# Substitutions in a minibinder against human thymidine kinase 2

The target is human thymidine kinase 2, a mitochondrial enzyme that phosphorylates pyrimidine deoxynucleosides. The site is formed mainly by helices and loops, and mixes aromatic and aliphatic surfaces with charged side chains.

Target sequence: VQRRAWPPDKEQEKEKKSVICVEGNIASGKTTCLEFFSNATDVEVLTEPVSKWRNVRGHNPLGLMYHDASRWGLTLQTYVQLTMLDRHTRPQVSSVRLMERSIHSARYIFVENLYRSGKMPEVDYVVLSEWFDWILRNMDVSVDLIVYLRTNPETCYQRLKKRCREEEKVIPLEYLEAIHHLHEEWLIKGSLFPMAAPVLVIEADHHMERMLELFEQNRDRILTPENRKHCP

Starting binder, 69 residues in three helices: QLTEAQKERDRKIFKEGQELAAELDEEGPSEESMKKAKRLIENWQKLEDEEMASDLFWILIYIVEKANQ

Structure prediction before any mutation:
């Protein structure tokens, strides 16, 4: 009869295990960060479940959206949220869970972008938002630290050009700027959506060697459980 | 653990996605670009490189938005 009481998980302490999410734009260095820490003791790394998004028991929601984004956007977004929720709530054995993105970014970046582009009907956006708000209040999707790989859109653009050994045509800088703006509003300004956790900002405009140095310099901040933050 | 042939196929698919996104930005959708998008979405399902699959997902979202069905 009674679900989890408010506040959620107050009686369950999480100090011995932590959940860390790595956030950032396309080509911001998230994969490199996760790979760097994948060798650390007692750390489990969870990458984005893209394989689940491209094959849902034989169906490809993005393929459906190509035909009718307004009809099928909710379908994709609902499934993305489900797969991210699963990663937040599955039992944790390792002391640290390092996740690529989060259910929070699924709402604040992915859903928000689709809505602002005009491809999600307002009613779908509102219903998804209501569902997300309910999840936040009633389920344990808490995050102990967000590692924001803060990368200028121009840097992301240049990295995408280099990845294919092409000097020209890549995704427009304006799109990367739009995604960057959403991250900045959420993780730097905090003016649009709540920061779900403390945010460790890592300047990520550097080439590979320096980025690895920055990850090593921040190892303890990223992997060490936070001090108790609640003492009323 | 990917073969070199698989790596090269993945790189080609990723490159095609970026080129199509740029094409749509410059010229808008056409019957030809929509055929390219359909094929690209199918090939995206076959990508073995997880980083490329994740990044291409975002590029495909852009492509779908610009195709404006």
């Amino acid at each position: 009869v009674q679900r989890r009481a408010w506040p959620p998980d107050k009686e369950q302490e999480k100090e011995k295990k932590s959940v860390i999410c790595v956030e950032g734009n396309i080509a911001s260095g998230k994969t490199t960060c996760l790979e760097f820490f994948s060798n650390a003791t007692d750390v489990e790394v969870l990458t984005e479940p893209v394989s689940k998004w491209r094959n849902v028991r034989g169906h490809n929601p993005l393929g459906l959206m190509y035909h009718d984004a307004s009809r099928w956007g909710l379908t994709l977004q609902t499934y993305v949220q489900l797969t991210m929720l699963d990663r937040h709530t599955r039992p944790q054995v390792s002391s640290v869970r390092l996740m690529e993105r989060s259910i929070h970014s699924a709402r604040y970046i992915f859903v928000e972008n689709l809505y602002r582009s005009g491809k999600m009907p307002e009613v779908d956006y509102v219903v998804l938002s209501e569902w997300f708000d309910w999840i936040l209040r009633n389920m344990d999707v808490s995050v102990d630290l967000i590692v924001y790989l803060r990368t200028n859109p121009e840097t992301c653009y240049q990295r995408l050009k280099k990845r294919c050994r092409e000097e020209e045509k890549v995704i427009p800088l304006e799109y990367l700027e739009a995604i960057h703006h959403l991250h900045e509003e959420w993780l730097i300004k905090g003016s649009l959506f709540p920061m779900a956790a403390p945010v460790l900002v890592i300047e990520a405009d550097h080439h590979m060697e320096r980025m690895l140095e920055l990850f090593e310099q921040n190892r303890d901040r990223i992997l060490t459980p936070e001090n108790r933050k609640h003492c009323p | 653990q990917l073969t070199e042939a698989q790596k090269e196929r993945d790189r080609k698919i990723f490159k095609e996605g970026q080129e199509l996104a740029a094409e749509l930005d410059e010229e808008g959708p056409s019957e030809e670009s929509m055929k390219k998008a359909k094929r690209l979405i199918e090939n995206w399902q076959k990508l073995e490189d997880e980083e490329m699959a994740s990044d291409l997902f975002w590029i495909l979202i852009y492509i779908v938005e610009k195709a404006n069905q």

None of these binders has been made or assayed; all structures and outcomes are computed. Each design derives from the best one so far, called the parent. Substitutions always refer to the binder.

## Met34Ile/Leu47Trp

Weaker binding is computed for Met34Ile/Leu47Trp, and the starting design remains the parent. In helix 2, Ile34 keeps methionine's backbone hydrogen bond to target Tyr66 but stops packing against it, perhaps for lack of reach. Loop residue Trp47 adds packing against target Arg54, without net benefit for the pair.

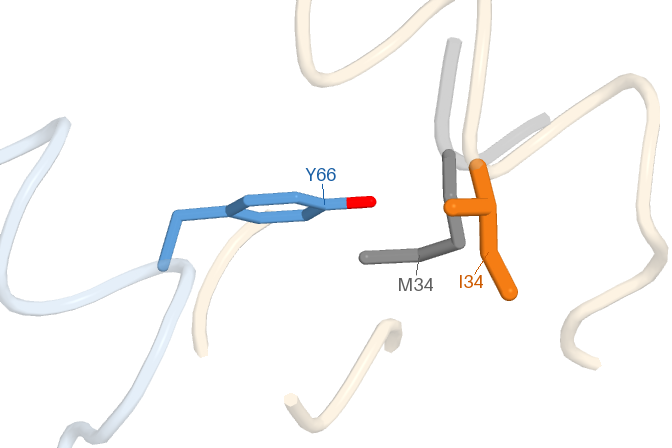
Met34Ile beside target Tyr66, with the old side chain gray, the new one orange and the target blue. Throughout, dashed lines are the polar contacts of just the one model drawn; the text counts only contacts that most of the models share.

## Phe14Gln/Asp25Leu/Asp55Trp

With Phe14Gln/Asp25Leu/Asp55Trp, the design ends up binding far worse in the model and is dropped. In helix 1, Phe14 lies against target Leu160, Arg163 and Cys164, whereas glutamine reaches only Cys164. In helix 3, Trp55 touches more of the target but forfeits aspartate's salt bridge to Arg163. These losses plausibly outweigh any relief from removing Asp25's charge near target Glu174.

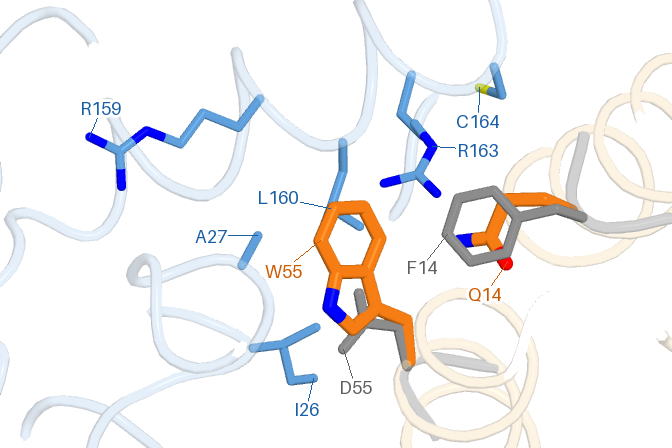
Asp55Trp and Phe14Gln with target Ile26, Leu160, Arg163 and Cys164.

## Gln18Asn/Leu47Val

Gln18Asn/Leu47Val is expected to improve binding and becomes the parent. The shorter amide at position 18 moves its hydrogen bond from the backbone of target Leu160 to that of Ile171, possibly securing helix 1 against that target loop. Val47 retains leucine's backbone hydrogen bond to target Arg54. The two contributions cannot be separated.

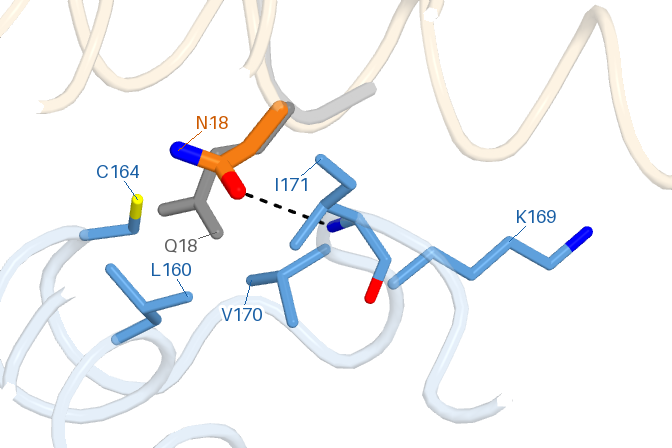
Gln18Asn with target Leu160, Cys164, Val170 and Ile171.

## Val64Ile/Glu65Leu

According to the model, Val64Ile/Glu65Leu likely has little effect on binding, so the parent stays. Near the end of helix 3, Ile64 meets target Leu62, Met65 and Tyr66, just as valine does. Leu65 gives up glutamate's hydrogen bonds to target Asn113 and Ser117 and gains nonpolar contact with Leu114, which may be an even trade.

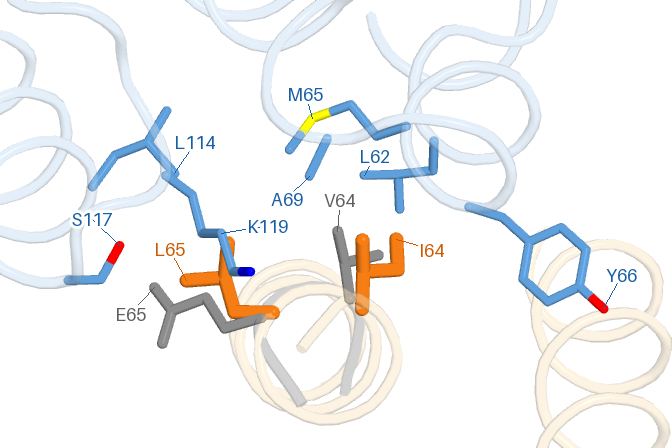
Glu65Leu and Val64Ile with target Leu62, Tyr66, Leu114 and Lys119.

## Glu26Asp/Gln45Tyr/Leu60Thr/Tyr62Phe

Judged against the parent, the Glu26Asp/Gln45Tyr/Leu60Thr/Tyr62Phe variant has a looser predicted hold and is set aside. Tyr45 lacks glutamine's side-chain hydrogen bond to the backbone of target Arg54. Asp26 keeps the salt bridge to target Lys169, and Phe62 keeps tyrosine's partners. Thr60 still touches target Leu62, although a smaller, polar residue may suit that surface less.

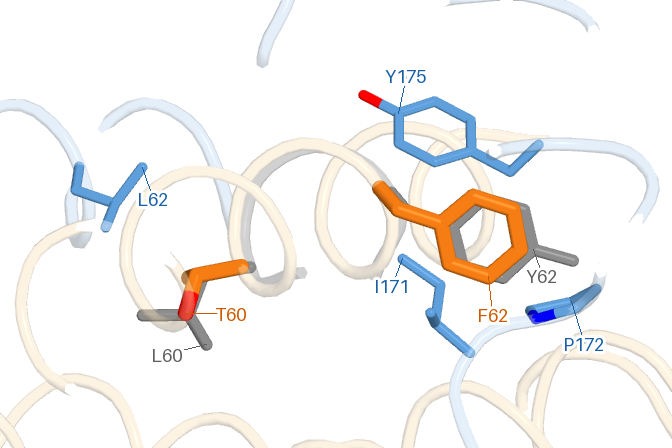
Tyr62Phe and Leu60Thr with target Leu62, Ile171, Pro172 and Tyr175.

## Asn18Met/Glu19Gln/Val64Ser/Glu65Tyr

Compared with the parent, the binder carrying Asn18Met/Glu19Gln/Val64Ser/Glu65Tyr shows essentially unchanged predicted affinity and is not adopted. Met18 replaces the hydrogen bond to target Ile171 with packing, while Gln19 removes a negative charge near target Glu167. Ser64 loses target Leu62 and Tyr66, but Tyr65 spreads over target Met65, Ala69 and Leu114. Gains and losses may cancel.

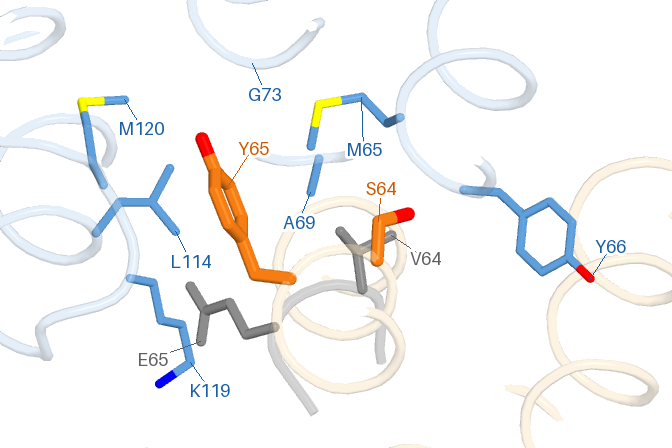
Glu65Tyr and Val64Ser with target Met65, Ala69, Leu114 and Lys119.

## Ile61Met/Tyr62Ile/Val64Leu/Glu65Ser

Roughly unaltered binding is computed for Ile61Met/Tyr62Ile/Val64Leu/Glu65Ser, leaving the parent in place. Met61 settles against target Leu76, which isoleucine only grazes. Ile62 loses target Ile171 and Pro172, Leu64 loses target Leu62, and Ser65 lacks glutamate's hydrogen bonds. Either this stretch of helix 3 is tolerant or new contacts compensate.

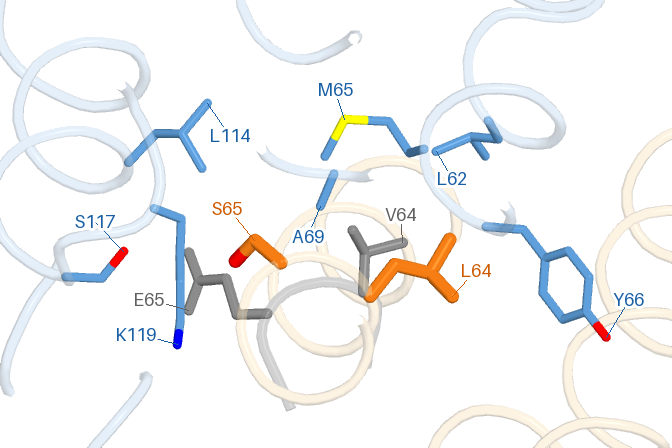
Glu65Ser and Val64Leu with target Met65, Tyr66, Ser117 and Lys119.

## Lys15Ala/Gln45Glu/Trp58Met

With Lys15Ala/Gln45Glu/Trp58Met, the design ends up binding better in the model, and all three substitutions carry forward. In helix 3, the flexible Met58 retains the hydrophobic target residues Ile26, Phe110 and Ile179 while releasing Arg101 and Ile109. Ala15 keeps target Cys164 but loses a salt bridge to Glu167. Glu45 loses a hydrogen bond to target Arg54, although its charge may suit that arginine. These contacts do not readily explain the gain.

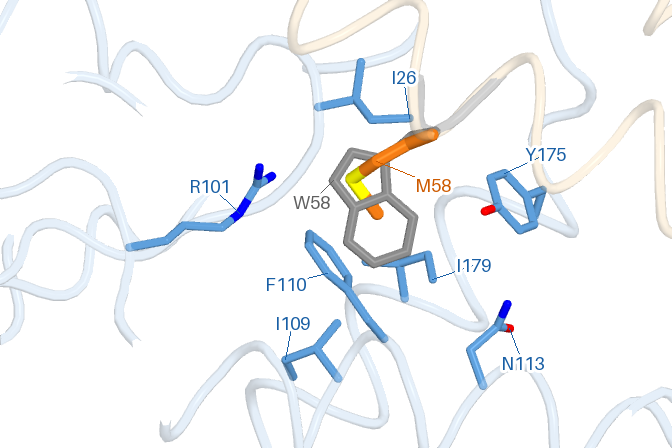
Trp58Met with target Ile26, Arg101, Phe110 and Ile179.

## Glu19Lys/Ala37Gly/Val64Ile/Glu65Leu

Glu19Lys/Ala37Gly/Val64Ile/Glu65Leu is expected to improve binding slightly and becomes the parent. The larger Ile64 adds contact with target Leu62, and Leu65 rests against target Ser117 and Lys119 without glutamate's hydrogen bonds. Gly37 largely withdraws from target Tyr66, while binder Ser33 and Ala67 engage it, suggesting a small repacking. Lys19, like glutamate, only brushes target Lys169. Val64Ile/Glu65Leu is neutral in the earlier parent, so the benefit may depend on the surrounding changes.

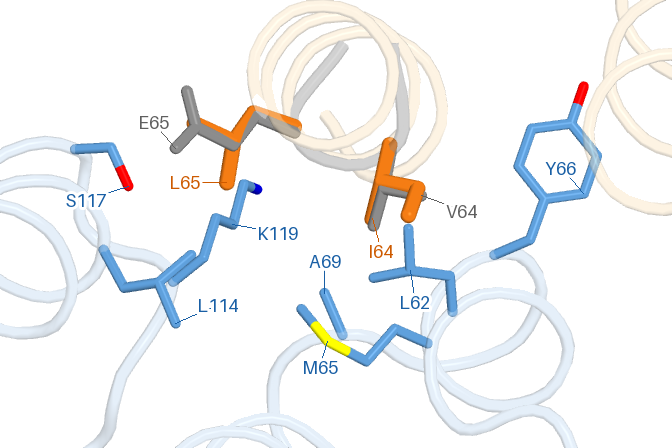
Glu65Leu and Val64Ile with target Leu62, Tyr66, Ser117 and Lys119.

## Met34Lys/Ile41His/Ser54Lys/Ile64Leu

The model indicates that Met34Lys/Ile41His/Ser54Lys/Ile64Leu likely diminishes binding greatly, and the parent is kept. In helix 2, His41 abandons target Leu62, Gly63 and Tyr66 for Asn60, and Lys34 loses the backbone hydrogen bond to Tyr66. Lys54 exchanges a hydrogen bond to target Glu48 for a salt bridge to Glu100. Because Leu64 keeps isoleucine's partners, the polar replacements seem the likelier cause.

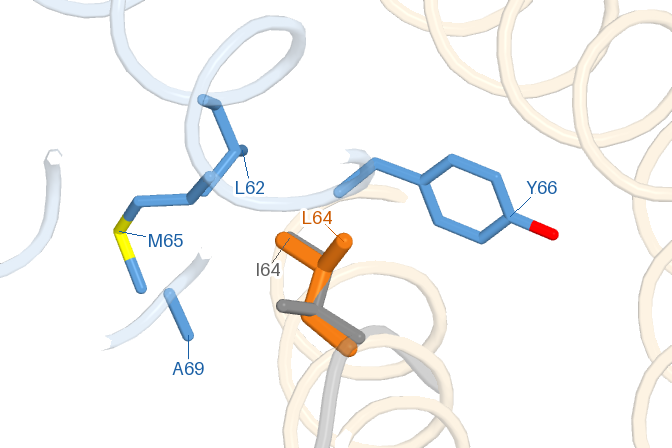
Ile64Leu with target Leu62, Met65, Tyr66 and Ala69.

## Ala15Lys/Ile41Val/Met58Trp/Asn68Gln

Relative to the parent, the modelled hold of Ala15Lys/Ile41Val/Met58Trp/Asn68Gln is looser, and it is not retained. Val41, one carbon smaller, scarcely reaches target Leu62, Gly63 and Tyr66, which may leave that patch underfilled. Gln68 preserves asparagine's hydrogen bonds. Lys15 gains a salt bridge to target Glu166 and Trp58 makes broader contact, but neither rescues the design.

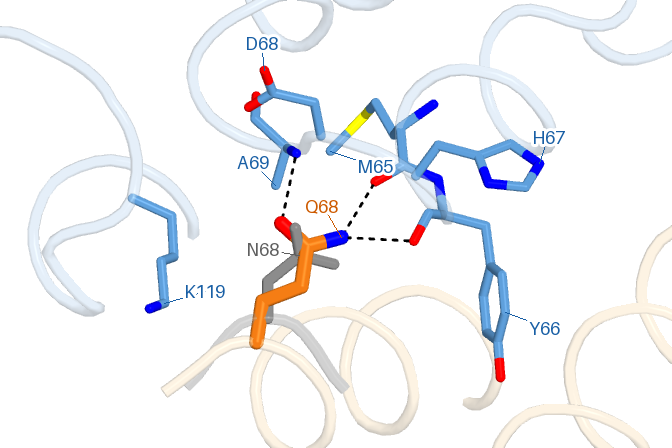
Asn68Gln with target Met65, Tyr66, Ala69 and Lys119.

## Ala15Lys/Gly37Ala/Glu45Gln/Ile64Val

The binder carrying Ala15Lys/Gly37Ala/Glu45Gln/Ile64Val shows a predicted loss of affinity against the parent, which stays. Each reversion restores a contact with the target: Lys15 pairs with Glu167, Ala37 meets Tyr66, and Gln45 bonds to the Arg54 backbone, the exception being Val64, which loses Leu62. Binder Ser33 and Ala67 also disengage from target Tyr66, so poorer packing there may contribute.

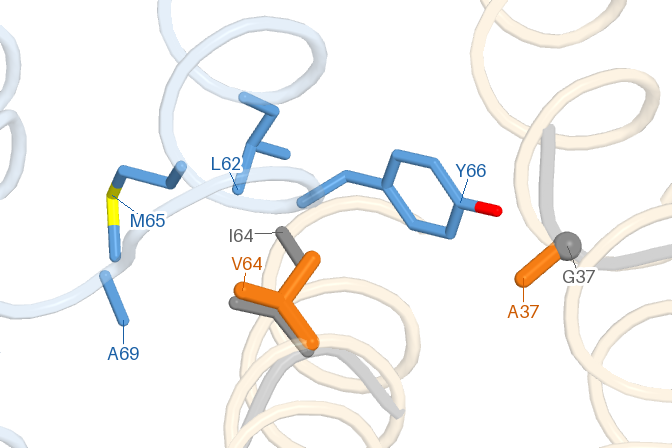
Ile64Val and Gly37Ala with target Leu62, Met65 and Tyr66.

## Glu45Gln/Met58Trp

Computed binding for Glu45Gln/Met58Trp is essentially unaltered, and the parent stands. Gln45 hydrogen-bonds to target Arg54 instead of Asn60, and Trp58 regains target Arg101 and Ile109. Undoing these two parts of Lys15Ala/Gln45Glu/Trp58Met costs little, which points indirectly to Ala15 as its useful member.

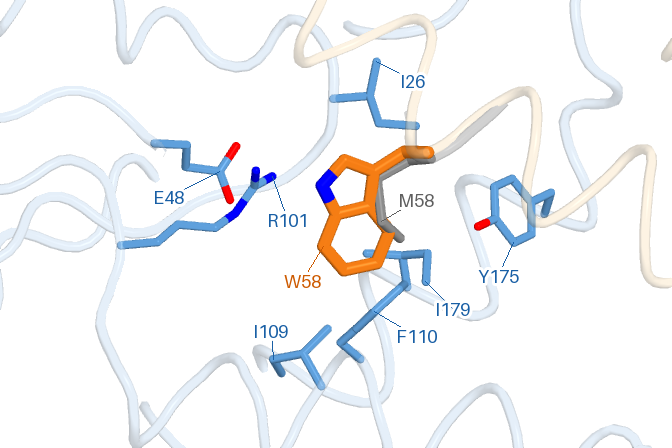
Met58Trp with target Ile26, Arg101, Ile109 and Phe110.

## Phe14Met/Ala22Ile/Leu60Ile

With Phe14Met/Ala22Ile/Leu60Ile, predicted binding ends up worse, and the design is dropped. Met14, like glutamine before it, keeps target Cys164 but loses Leu160 and Arg163, suggesting that a broad ring spans this surface better than a flexible chain. Ile22 adds target Val170, and Ile60 remains against target Leu62.

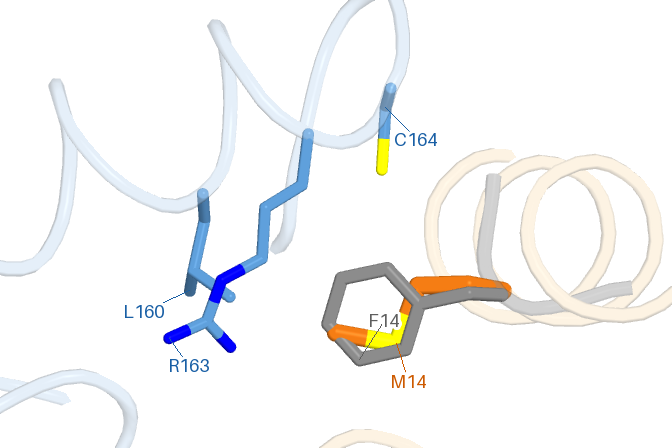
Phe14Met with target Leu160, Arg163 and Cys164.

## Ala15Lys/Glu45Met/Met58Trp

Ala15Lys/Glu45Met/Met58Trp is expected to weaken binding and is not carried forward. Met45 trades the hydrogen bond to target Asn60 for packing there and on Arg54. Trp58 again broadens its contacts, and Lys15 forms a salt bridge to target Glu167. Since Trp58 is tolerated alongside Gln45, Lys15 or Met45 is the likelier liability, although the contacts give no clear reason.

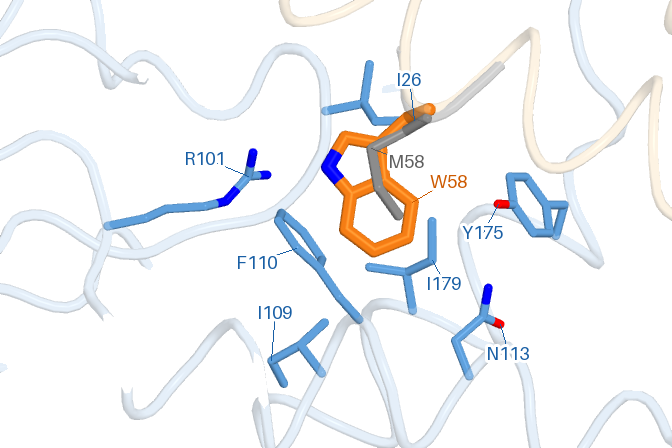
Met58Trp with target Arg101, Phe110, Asn113 and Ile179.

## Ala22Met/Trp44Asp/Met52Glu/Leu65Phe

By the model's account, Ala22Met/Trp44Asp/Met52Glu/Leu65Phe likely diminishes binding sharply, so the parent remains. Replacing Trp44 in helix 2 removes packing against target Val50 and Leu62, and new salt bridges from Asp44 and Glu52 to target Arg54 apparently cannot compensate. Met22 loses target Lys169, while Phe65 extends to target Asn113, Leu114 and Tyr175. The whole binder shifts position, which obscures individual effects.

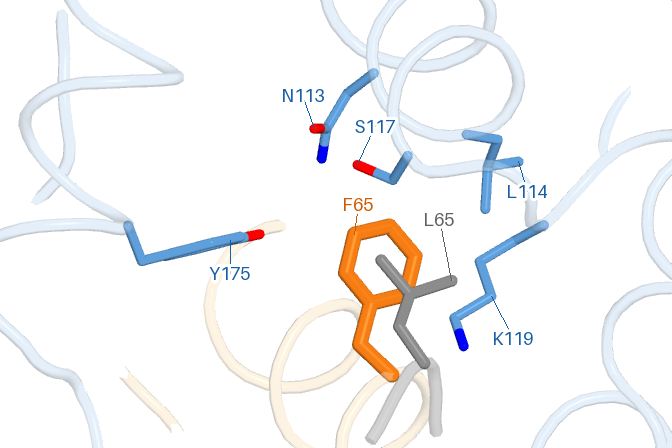
Leu65Phe with target Asn113, Leu114, Lys119 and Tyr175.

## Lys19Gln/Gly37Ala/Val47Leu/Met58Trp

Set against the parent, Lys19Gln/Gly37Ala/Val47Leu/Met58Trp has a looser computed hold and is discarded. Gln19 stays peripheral, Leu47 keeps the backbone hydrogen bond to target Arg54, and Trp58 widens its contacts. Ala37 again meets target Tyr66 as binder Ser33 loses its bond there, but that bond also disappears in designs retaining glycine. The cause is unclear.

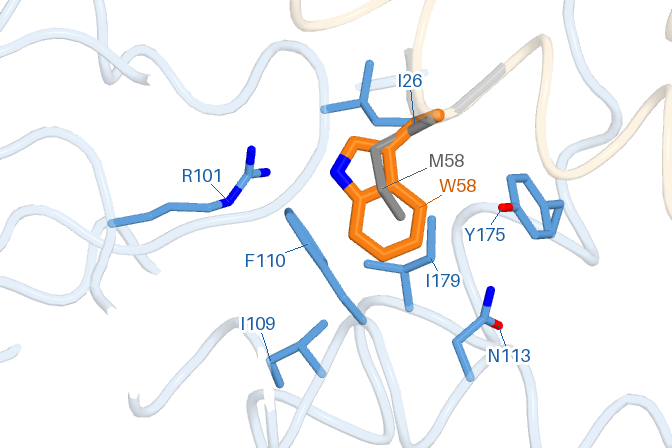
Met58Trp with target Ile26, Phe110, Asn113 and Tyr175.

## Asn18Leu/Ile41Val

In comparison to the parent, the binder carrying Asn18Leu/Ile41Val loses predicted affinity and is not kept. Leu18 adds packing against target Leu160 and Ile171 and bonds to Ile171 backbone to backbone, but it has no side-chain amide to offer. Val41 here retains isoleucine's partners. Either the missing amide or the smaller volume at position 41 could be responsible.

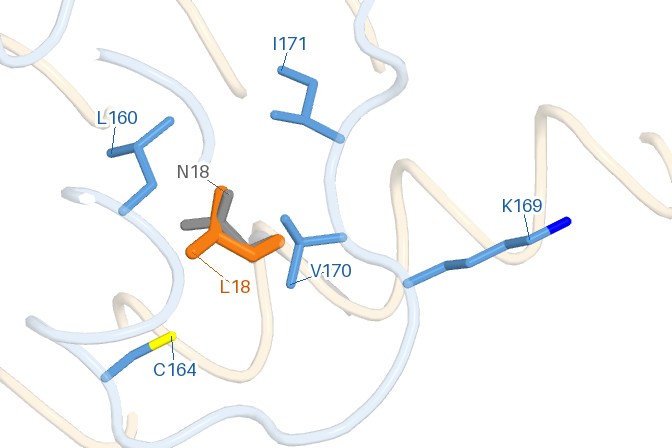
Asn18Leu with target Leu160, Cys164, Val170 and Ile171.

## Lys19Glu/Lys46Leu/Tyr62Phe/Asn68His

Weaker binding is computed for Lys19Glu/Lys46Leu/Tyr62Phe/Asn68His, and the parent is unchanged. Glu19 brings a like charge near target Glu168, and His68, at the end of helix 3, loses asparagine's hydrogen bond to the backbone of target Ala69. Both are plausible costs. Phe62 keeps tyrosine's partners, and position 46 makes no consistent contact before or after.

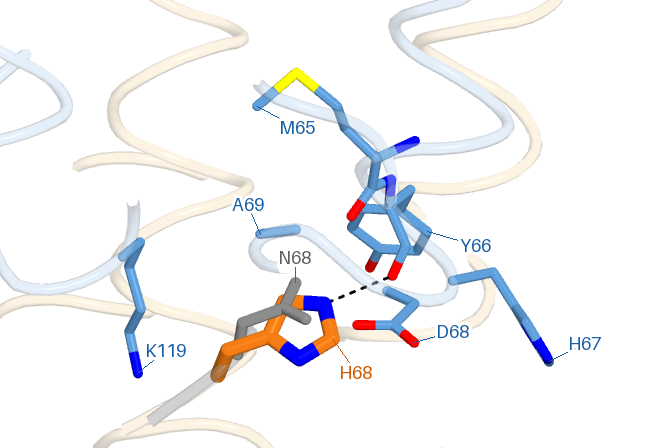
Asn68His with target Met65, Tyr66, Ala69 and Lys119.

## The resulting binder

The best design carries Lys15Ala/Gln18Asn/Glu19Lys/Ala37Gly/Gln45Glu/Leu47Val/Trp58Met/Val64Ile/Glu65Leu. It is predicted to bind far better than the starting design, and its interface is modelled with confidence.

Final sequence: QLTEAQKERDRKIFAEGNKLAAELDEEGPSEESMKKGKRLIENWEKVEDEEMASDLFMILIYIILKANQ

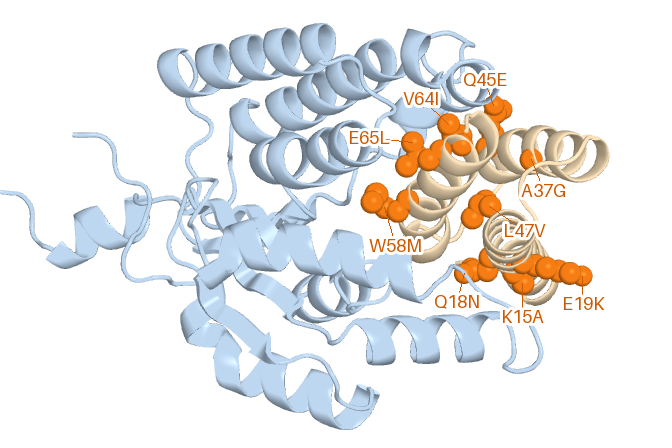
The final complex, with the target pale blue, the binder pale orange and side chains differing from the start as orange spheres.

## What the target wants from a binder

The predictions favor preserving the binder's hydrophobic anchors, although every inference rests on grouped substitutions. These anchors are an aromatic Phe14 against target Leu160, Arg163 and Cys164, a full-sized Ile41 against target Leu62 and Tyr66, and Trp44 against target Val50, Arg54 and Leu62. In helix 3, Phe57, which is never varied, meets target Trp53, Leu76 and Phe110, while position 58 appears to accept methionine or tryptophan.

Around these anchors, the favored design has acidic residues at positions 51 and 55 for target Arg163, and at 26 for target Lys169. Asparagines at 18 and 68 hydrogen-bond to the target backbone. Small residues appear preferable at binder positions 15 and 37, and isoleucine suits 64, whereas 65 tolerates varied chemistry.

The predictions argue against shrinking the anchors or making them polar, replacing binder Asp55 with a bulky residue, and restoring lysine at 15. An extra salt bridge or a broader contact is not by itself a reliable sign of tighter predicted binding.